# Mutations in a helical minibinder against a HicB-family protein

A tryptophan sits in a helix of the target site, with a methionine and an arginine further along and a strand and acidic loops completing the surface. The target is a predicted RNase H-fold nuclease of the HicB family from Acidaminococcaceae, possibly a single domain of that protein.

Target sequence: MKDINFYMNLDYPYEITPEEDSGYHAEIPLLPGCIAHGETEEEALQYLNVAKCEWISGMLERHIPIPQPPYKVISVSHNWKRTGR

Starting binder, 87 residues: MNELEVEIAEALEEVEELLEEIEDLLEKTGAFDELRKKYKRQKKRFKRHYKEYAEKGDPDISLLTLLRTYKRYLNKIKREVEKKENQ

This is the structural model for those sequences.
């Protein structure tokens, strides 16, 4: 069975946005309600990681399936465009 | 009430107690304008987010996580107010 460490090591996409007044809001859209705030982006991410752990632990305790992030999309870079050089 | 509903109710009660404690401290100590503004912002954010998540139907881990997040923020503000009171 997948445990807390399995999910904590997955790359869940997250969003950080400045708050209107001050500070930053962070959230993991795949984990509804997994949000955090901080005075800096780094602080918001630190608290988001705590919220993620609590969210996942709660689901595991209740045997509720946890969404997994999509597989990592490998960006295809075109070499460009080097025009004959 | 099931186990999750009990945890949510307990977490909500804890947040509400912190709100009351902070307001009492701010009233007692007077001139903490910056901490008062910080508290009012967090209270406004809490009320907005709580309403959004409580109205989404089935309150579950999402609501519990939200409540615990705000409990951490309010505890931090409470400690800051208490520290200034002792100065």
């Amino acid at each position: 069975m997948k445990d807390i460490n399995f999910y904590m090591n997955l790359d869940y996409p997250y969003e950080i946005t400045p708050e209107e007044d001050s500070g930053y809001h962070a959230e993991i859209p795949l984990l509804p309600g997994c949000i955090a705030h901080g005075e800096t982006e780094e602080e918001a991410l630190q608290y988001l990681n705590v919220a993620k752990c609590e969210w996942i632990s709660g689901m595991l305790e209740r045997h509720i399936p946890i969404p997994q992030p999509p597989y990592k999309v490998i960006s295809v870079s075109h070499n460009w465009k080097r025009t004959g050089r | 009430m099931n186990e999750l509903e009990v945890e949510i109710a307990e977490a909500l009660e804890e947040v509400e107690e912190l709100l009351e404690e902070i307001e009492d401290l701010l009233e007692k100590t007077g001139a903490f304008d910056e901490l008062r503004k910080k508290y009012k912002r967090q209270k406004k954010r809490f009320k907005r987010h709580y309403k959004e998540y409580a109205e989404k139907g089935d309150p579950d881990i999402s609501l519990l996580t939200l409540l615990r997040t705000y409990k951490r923020y309010l505890n931090k503000i409470k400690r800051e107010v208490e520290k200034k009171e002792n100065q």

All structures and binding effects described here are computed, and none is measured.

Initially, binder helix 1 touches target R62, helix 2 meets the target's loops and strand, and helix 3 lies across its strand and helix. Each variant mutates the binder and is compared with the baseline, the best design up to that point.

## I61F

I61F is predicted to be tolerated, and the baseline stays. Both side chains pack from helix 3 against target W55, G58, M59 and R62, so the larger aromatic ring finds no new partner. Nearby, binder S62 loses its hydrogen bond to the target P32 backbone.

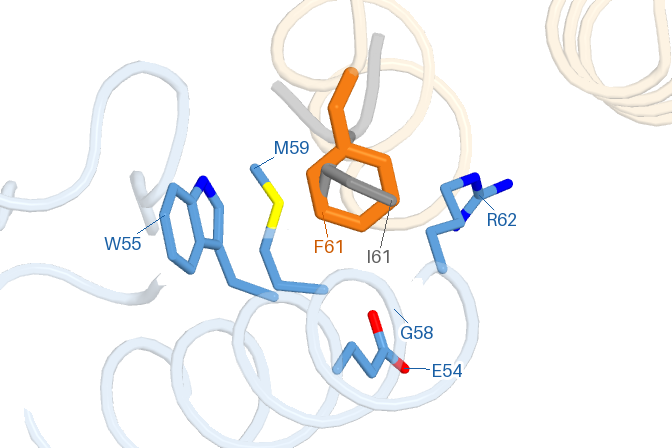
I61F near target W55, G58, M59 and R62, with the old side chain gray, the new one orange and target residues blue. Only one of the repeated predictions is pictured each time, with dashes for its possible hydrogen bonds; the text follows the consensus of the predictions, so the two can differ.

## R41L + Y73F

With R41L + Y73F, computed binding holds level, and neither mutation is kept. Leucine in helix 2 still touches target D21 but cannot hydrogen-bond to S22. Phenylalanine in helix 3 preserves packing on target A36, H37 and Y47 without tyrosine's bond to the H37 backbone. Both hydrogen bonds appear dispensable here.

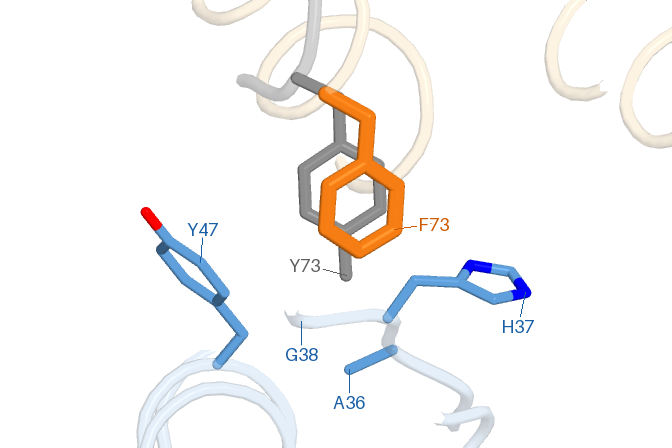
Y73F beside target A36, H37, G38 and Y47.

## E3S + T69R

E3S + T69R is equivalent to the baseline by the score and is set aside. Position 3 has no persistent target contact either way. In helix 3, T69 only grazes target I35 and A51, whereas arginine packs on A51 and forms a salt bridge with E54. Binder R72, already paired with E54, loses contact with target V50, which may offset any benefit.

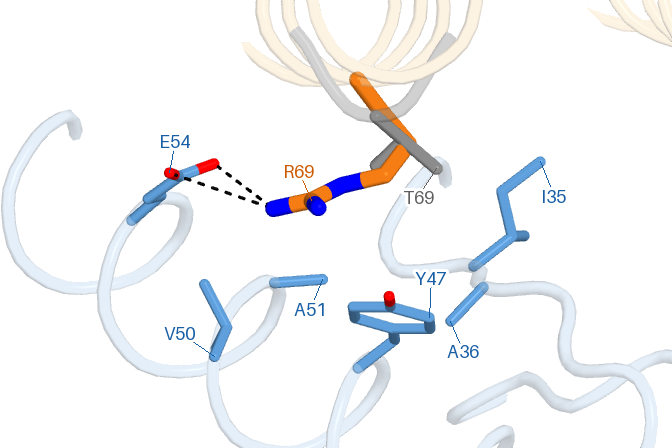
T69R near target I35, Y47, V50, A51 and E54.

## L66V

Computed binding goes up sharply with L66V, which becomes the baseline. Leucine in helix 3 rests on target I35, while valine touches both I35 and G33. Binder Y53 and S62 also gain packing on target P32. The shorter side chain plausibly lets the binder settle closer to this loop.

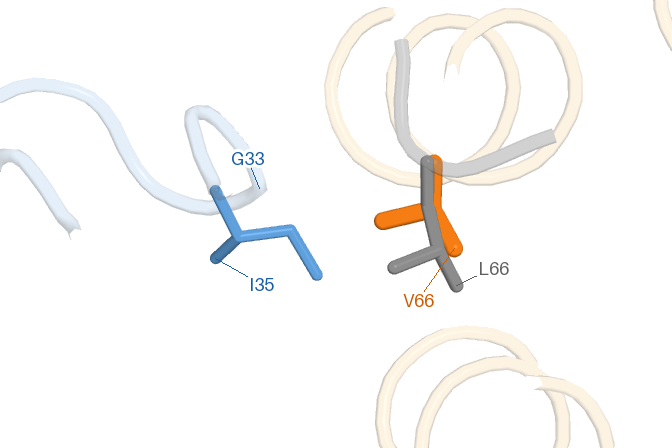
L66V beside target G33 and I35.

## S62R

S62R is predicted to be highly damaging and is discarded. Serine in helix 3 packs on target P32 and hydrogen-bonds to its backbone. Arginine loses that bond and lies against P32 and W55. A long, charged side chain probably fits poorly between these rings.

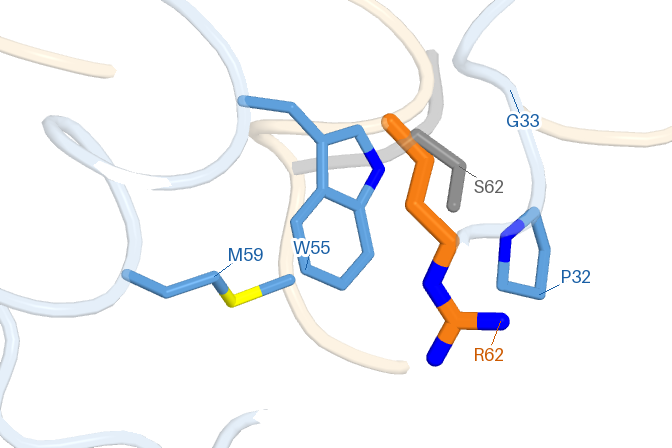
S62R near target P32, G33, W55 and M59.

## R72L

R72L is far inferior by the score and is not retained. Arginine in helix 3 packs on target V50 and forms a salt bridge with E54. Leucine cannot pair with the acid and scarcely reaches V50, so this baseline appears to depend on the charge pair, the packing or both.

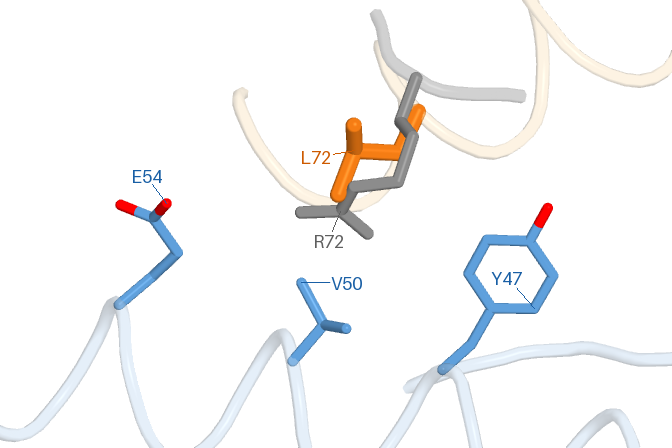
R72L beside target Y47, V50 and E54.

## S62D + Y73N

Computed binding goes down steeply with S62D + Y73N, leaving the baseline in place. Aspartate still touches target P32 but exchanges the backbone hydrogen bond for one to W55. Asparagine hydrogen-bonds to target H37, giving up tyrosine's packing on A36, H37 and Y47. Either the charge at 62 or the lost packing could be responsible.

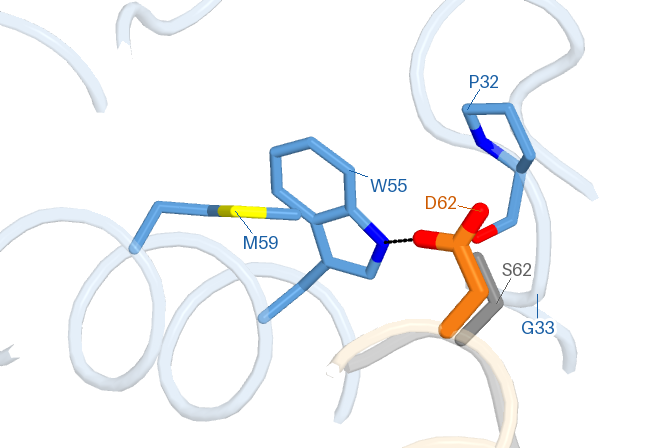
S62D near target P32, G33, W55 and M59.

## E7W + R68E + Y73R

E7W + R68E + Y73R is predicted to be severely damaging, and all are dropped. Tryptophan in helix 1 replaces a salt bridge to target R62 with packing. In helix 3, R68E removes a faint contact with target E54, and arginine at 73 keeps the H37 backbone bond but loses the ring's packing. Binder I61 also loses contact with target W55 and G58. The individual effects cannot be separated.

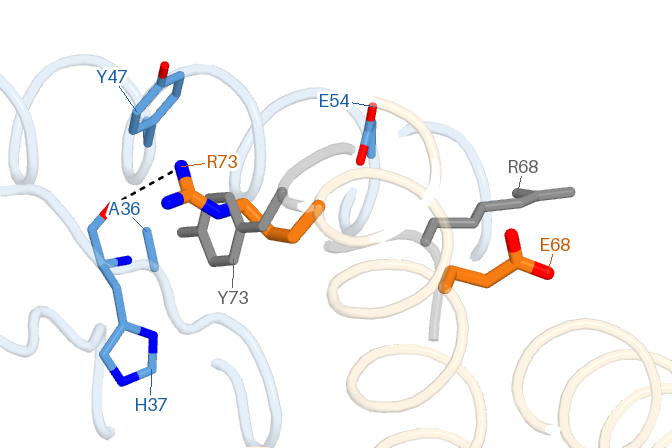
Y73R and R68E near target A36, H37, Y47 and E54.

## P59N + Y73I

P59N + Y73I is far superior by the score and joins L66V in the baseline. Asparagine, in the loop before helix 3, reaches target M59, where proline has no lasting contact. Isoleucine retains only the packing on target H37, while binder R41 gains a salt bridge to target D21. A more flexible loop or a compact hydrophobe at 73 may improve the fit, but neither is tested alone.

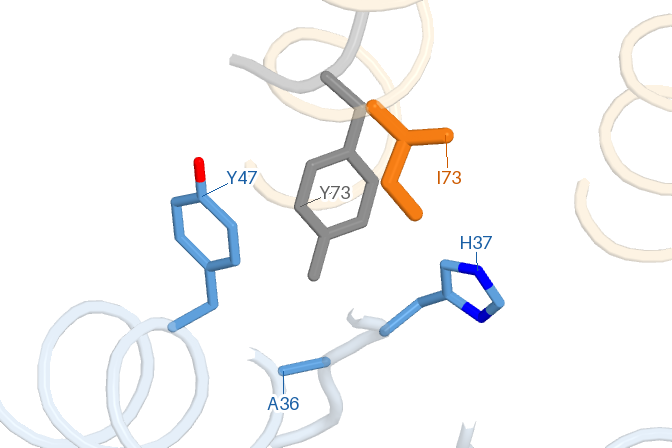
Y73I beside target A36, H37 and Y47.

## K38M + R41Q + R72V

With K38M + R41Q + R72V, computed binding goes down greatly, and the baseline stands. Binder K38 and R41 in helix 2 and R72 in helix 3 lose their salt bridges to target E39, D21 and E54, respectively. Methionine has no stable contact, glutamine makes only glancing ones, and valine packs on target V50 as the binder shifts position. Removing so much positive charge likely suits this acidic surface poorly.

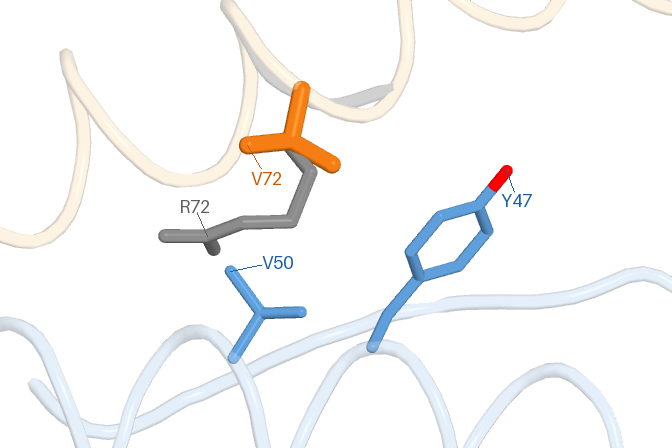
R72V near target Y47 and V50, with the old binder superimposed on the new pose.

## R45A + I61V + S62G

R45A + I61V + S62G is predicted to be tolerated but is not adopted. Alanine in helix 2 gives up a salt bridge to target E19 and touches H37. Valine retains only target M59 as a partner, and glycine loses the P32 backbone bond. The binder shifts, and new interactions, including a salt bridge from binder K44 to target D21, may compensate.

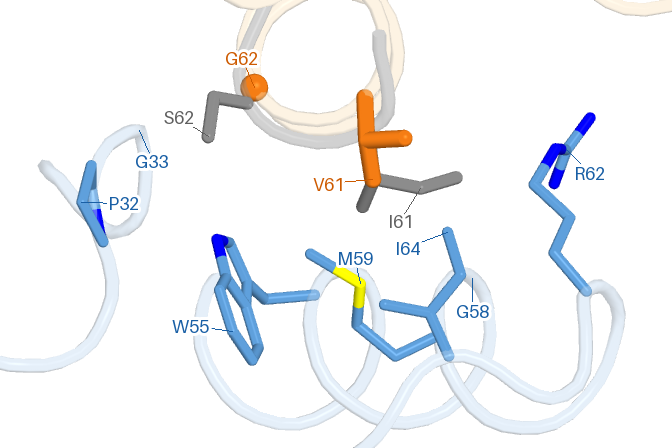
I61V and S62G near target P32, G33, W55, G58, M59 and R62.

## Y53Q + S62A + I73Q

Y53Q + S62A + I73Q is inferior by the score, so the baseline is unchanged. Y53 in helix 2 packs on target P32 and G33 and hydrogen-bonds to the G33 backbone, whereas glutamine hardly reaches G33. Alanine trades the P32 hydrogen bond for packing. Glutamine at 73 adds a bond to the target H37 backbone and contact with Y47. The lost tyrosine ring is a plausible cause, though not an isolated one.

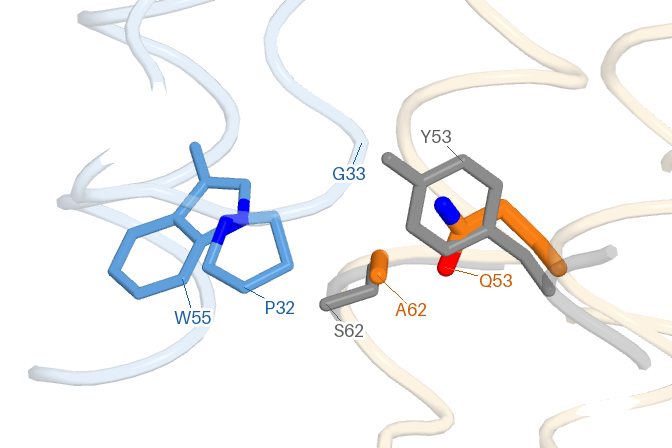
S62A and Y53Q beside target P32, G33 and W55.

## R41Q + R72K

Computed binding goes down markedly with R41Q + R72K, and the pair is rejected. Glutamine loses the salt bridge to target D21. Lysine preserves the one to E54 but packs on target V50 instead of Y47, and binder T69 and I73 lose packing on the target strand. Retaining charge at 72 is thus insufficient in this pair. R41Q may contribute, although R41L is tolerated on the starting design, which lacks the R41 salt bridge.

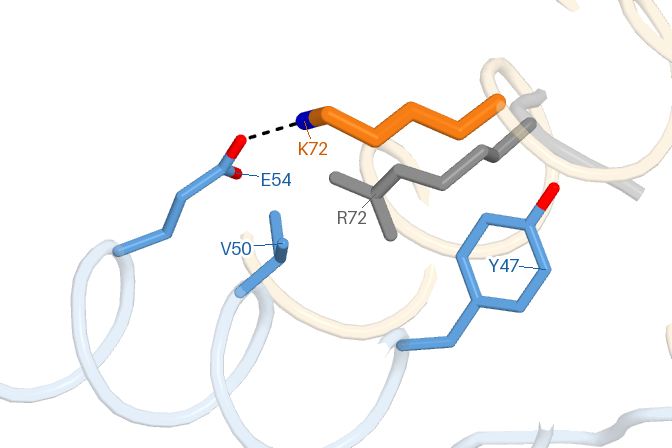
R72K beside target Y47, V50 and E54.

## E3R + V6R + K76D

E3R + V6R + K76D is predicted to be advantageous, and all three enter the baseline. In helix 1, R3 brings a like charge near target R62, and R6 has no persistent contact. In helix 3, K76D exchanges a salt bridge to target E43 for packing and a hydrogen bond with Y47. Binder K38 switches its salt bridge from target E39 to E43. This rearrangement may explain the gain, which the helix 1 contacts do not.

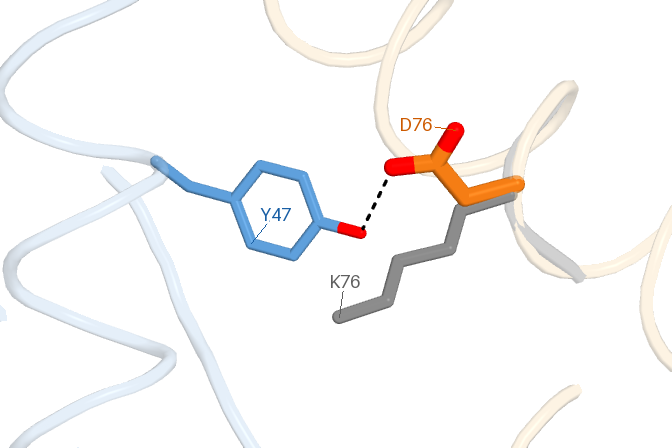
K76D beside target Y47, with the old binder superimposed on the new pose.

## L4I

L4I leaves computed binding essentially unchanged and is not carried forward. Either isomer packs from helix 1 against target R62, suggesting that side-chain branching matters little here.

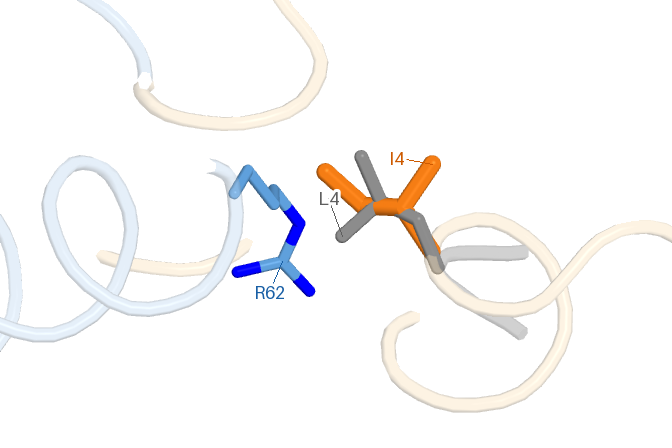
L4I beside target R62.

## Q42I + R45A + H49G

Q42I + R45A + H49G matches the baseline by the score without replacing it. These helix 2 mutations remove Q42's hydrogen bond to target H37, R45's bonds to D21, S22 and E39, and most of H49's packing on I35 and H37. New packing by binder Y53, T65 and Y70 may compensate, but the contacts do not fully explain the tolerance.

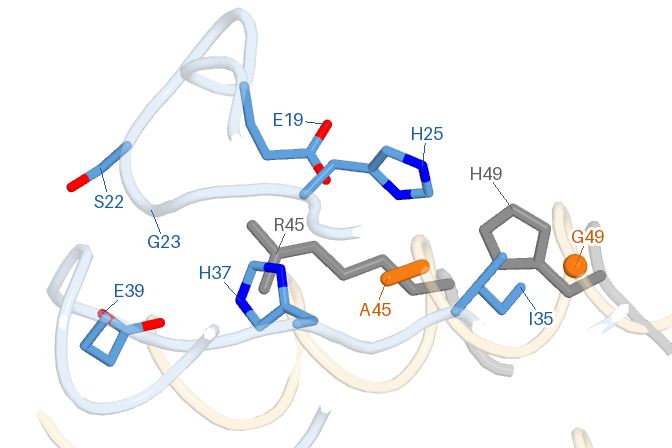
R45A and H49G near target E19, S22, H25, I35, H37 and E39.

## S62G + R72V

S62G + R72V is predicted to be tolerated, and the baseline remains. Glycine loses the hydrogen bond to the target P32 backbone, but binder N59 forms one instead. Valine packs on target Y47 and V50, as arginine does. In this baseline R72 no longer pairs with target E54, which may be why its replacement now has little cost.

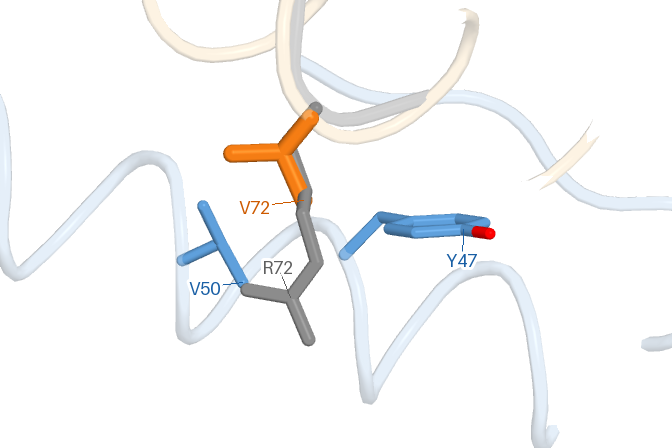
R72V beside target Y47 and V50.

## Final design and target preferences

The best design carries E3R + V6R + P59N + L66V + Y73I + K76D. It is far superior to the start by the score, and its interface is predicted with confidence.

Final sequence: MNRLEREIAEALEEVEELLEEIEDLLEKTGAFDELRKKYKRQKKRFKRHYKEYAEKGDNDISLLTVLRTYKRILNDIKREVEKKENQ

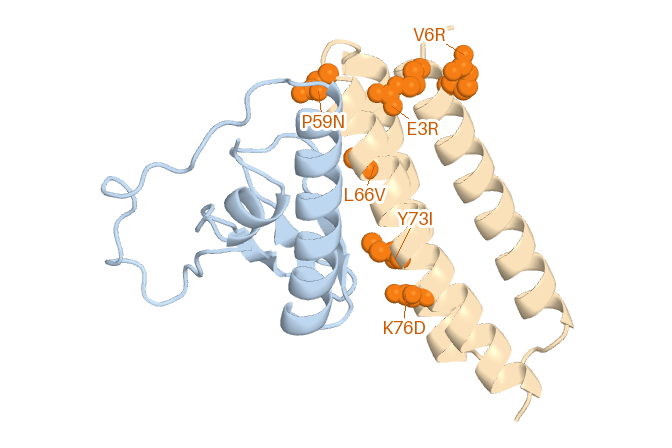
The final complex, with the target pale blue, the binder pale orange and side chains that differ from the start as orange spheres.

The predictions favor a close fit around target P32, G33 and I35. Valine at binder position 66 is the only isolated gain, and Y53 alongside it appears worth keeping. Position 62 accepts serine or glycine, whereas arginine is predicted to be damaging and aspartate is suspect. Position 61 accepts several hydrophobic side chains against target M59, with the adjacent N59 part of a favorable pair.

Near target H37 and Y47, the predictions favor hydrophobic packing from position 73; every variant introducing asparagine, glutamine or arginine there fares worse, although each carries other mutations. Aspartate at 76 can engage target Y47. Position 72 is safest as arginine, with valine tolerated in a setting where the salt bridge to target E54 is already absent.

At the edges, the favored design keeps K38 and R41 facing the target's acidic residues, and L4 and E7 against target R62. Binder Q42, R45 and H49 appear replaceable despite their contacts. The predictions argue against removing the charges at 38, 41 and 72 together, and against assuming that an added salt bridge improves binding.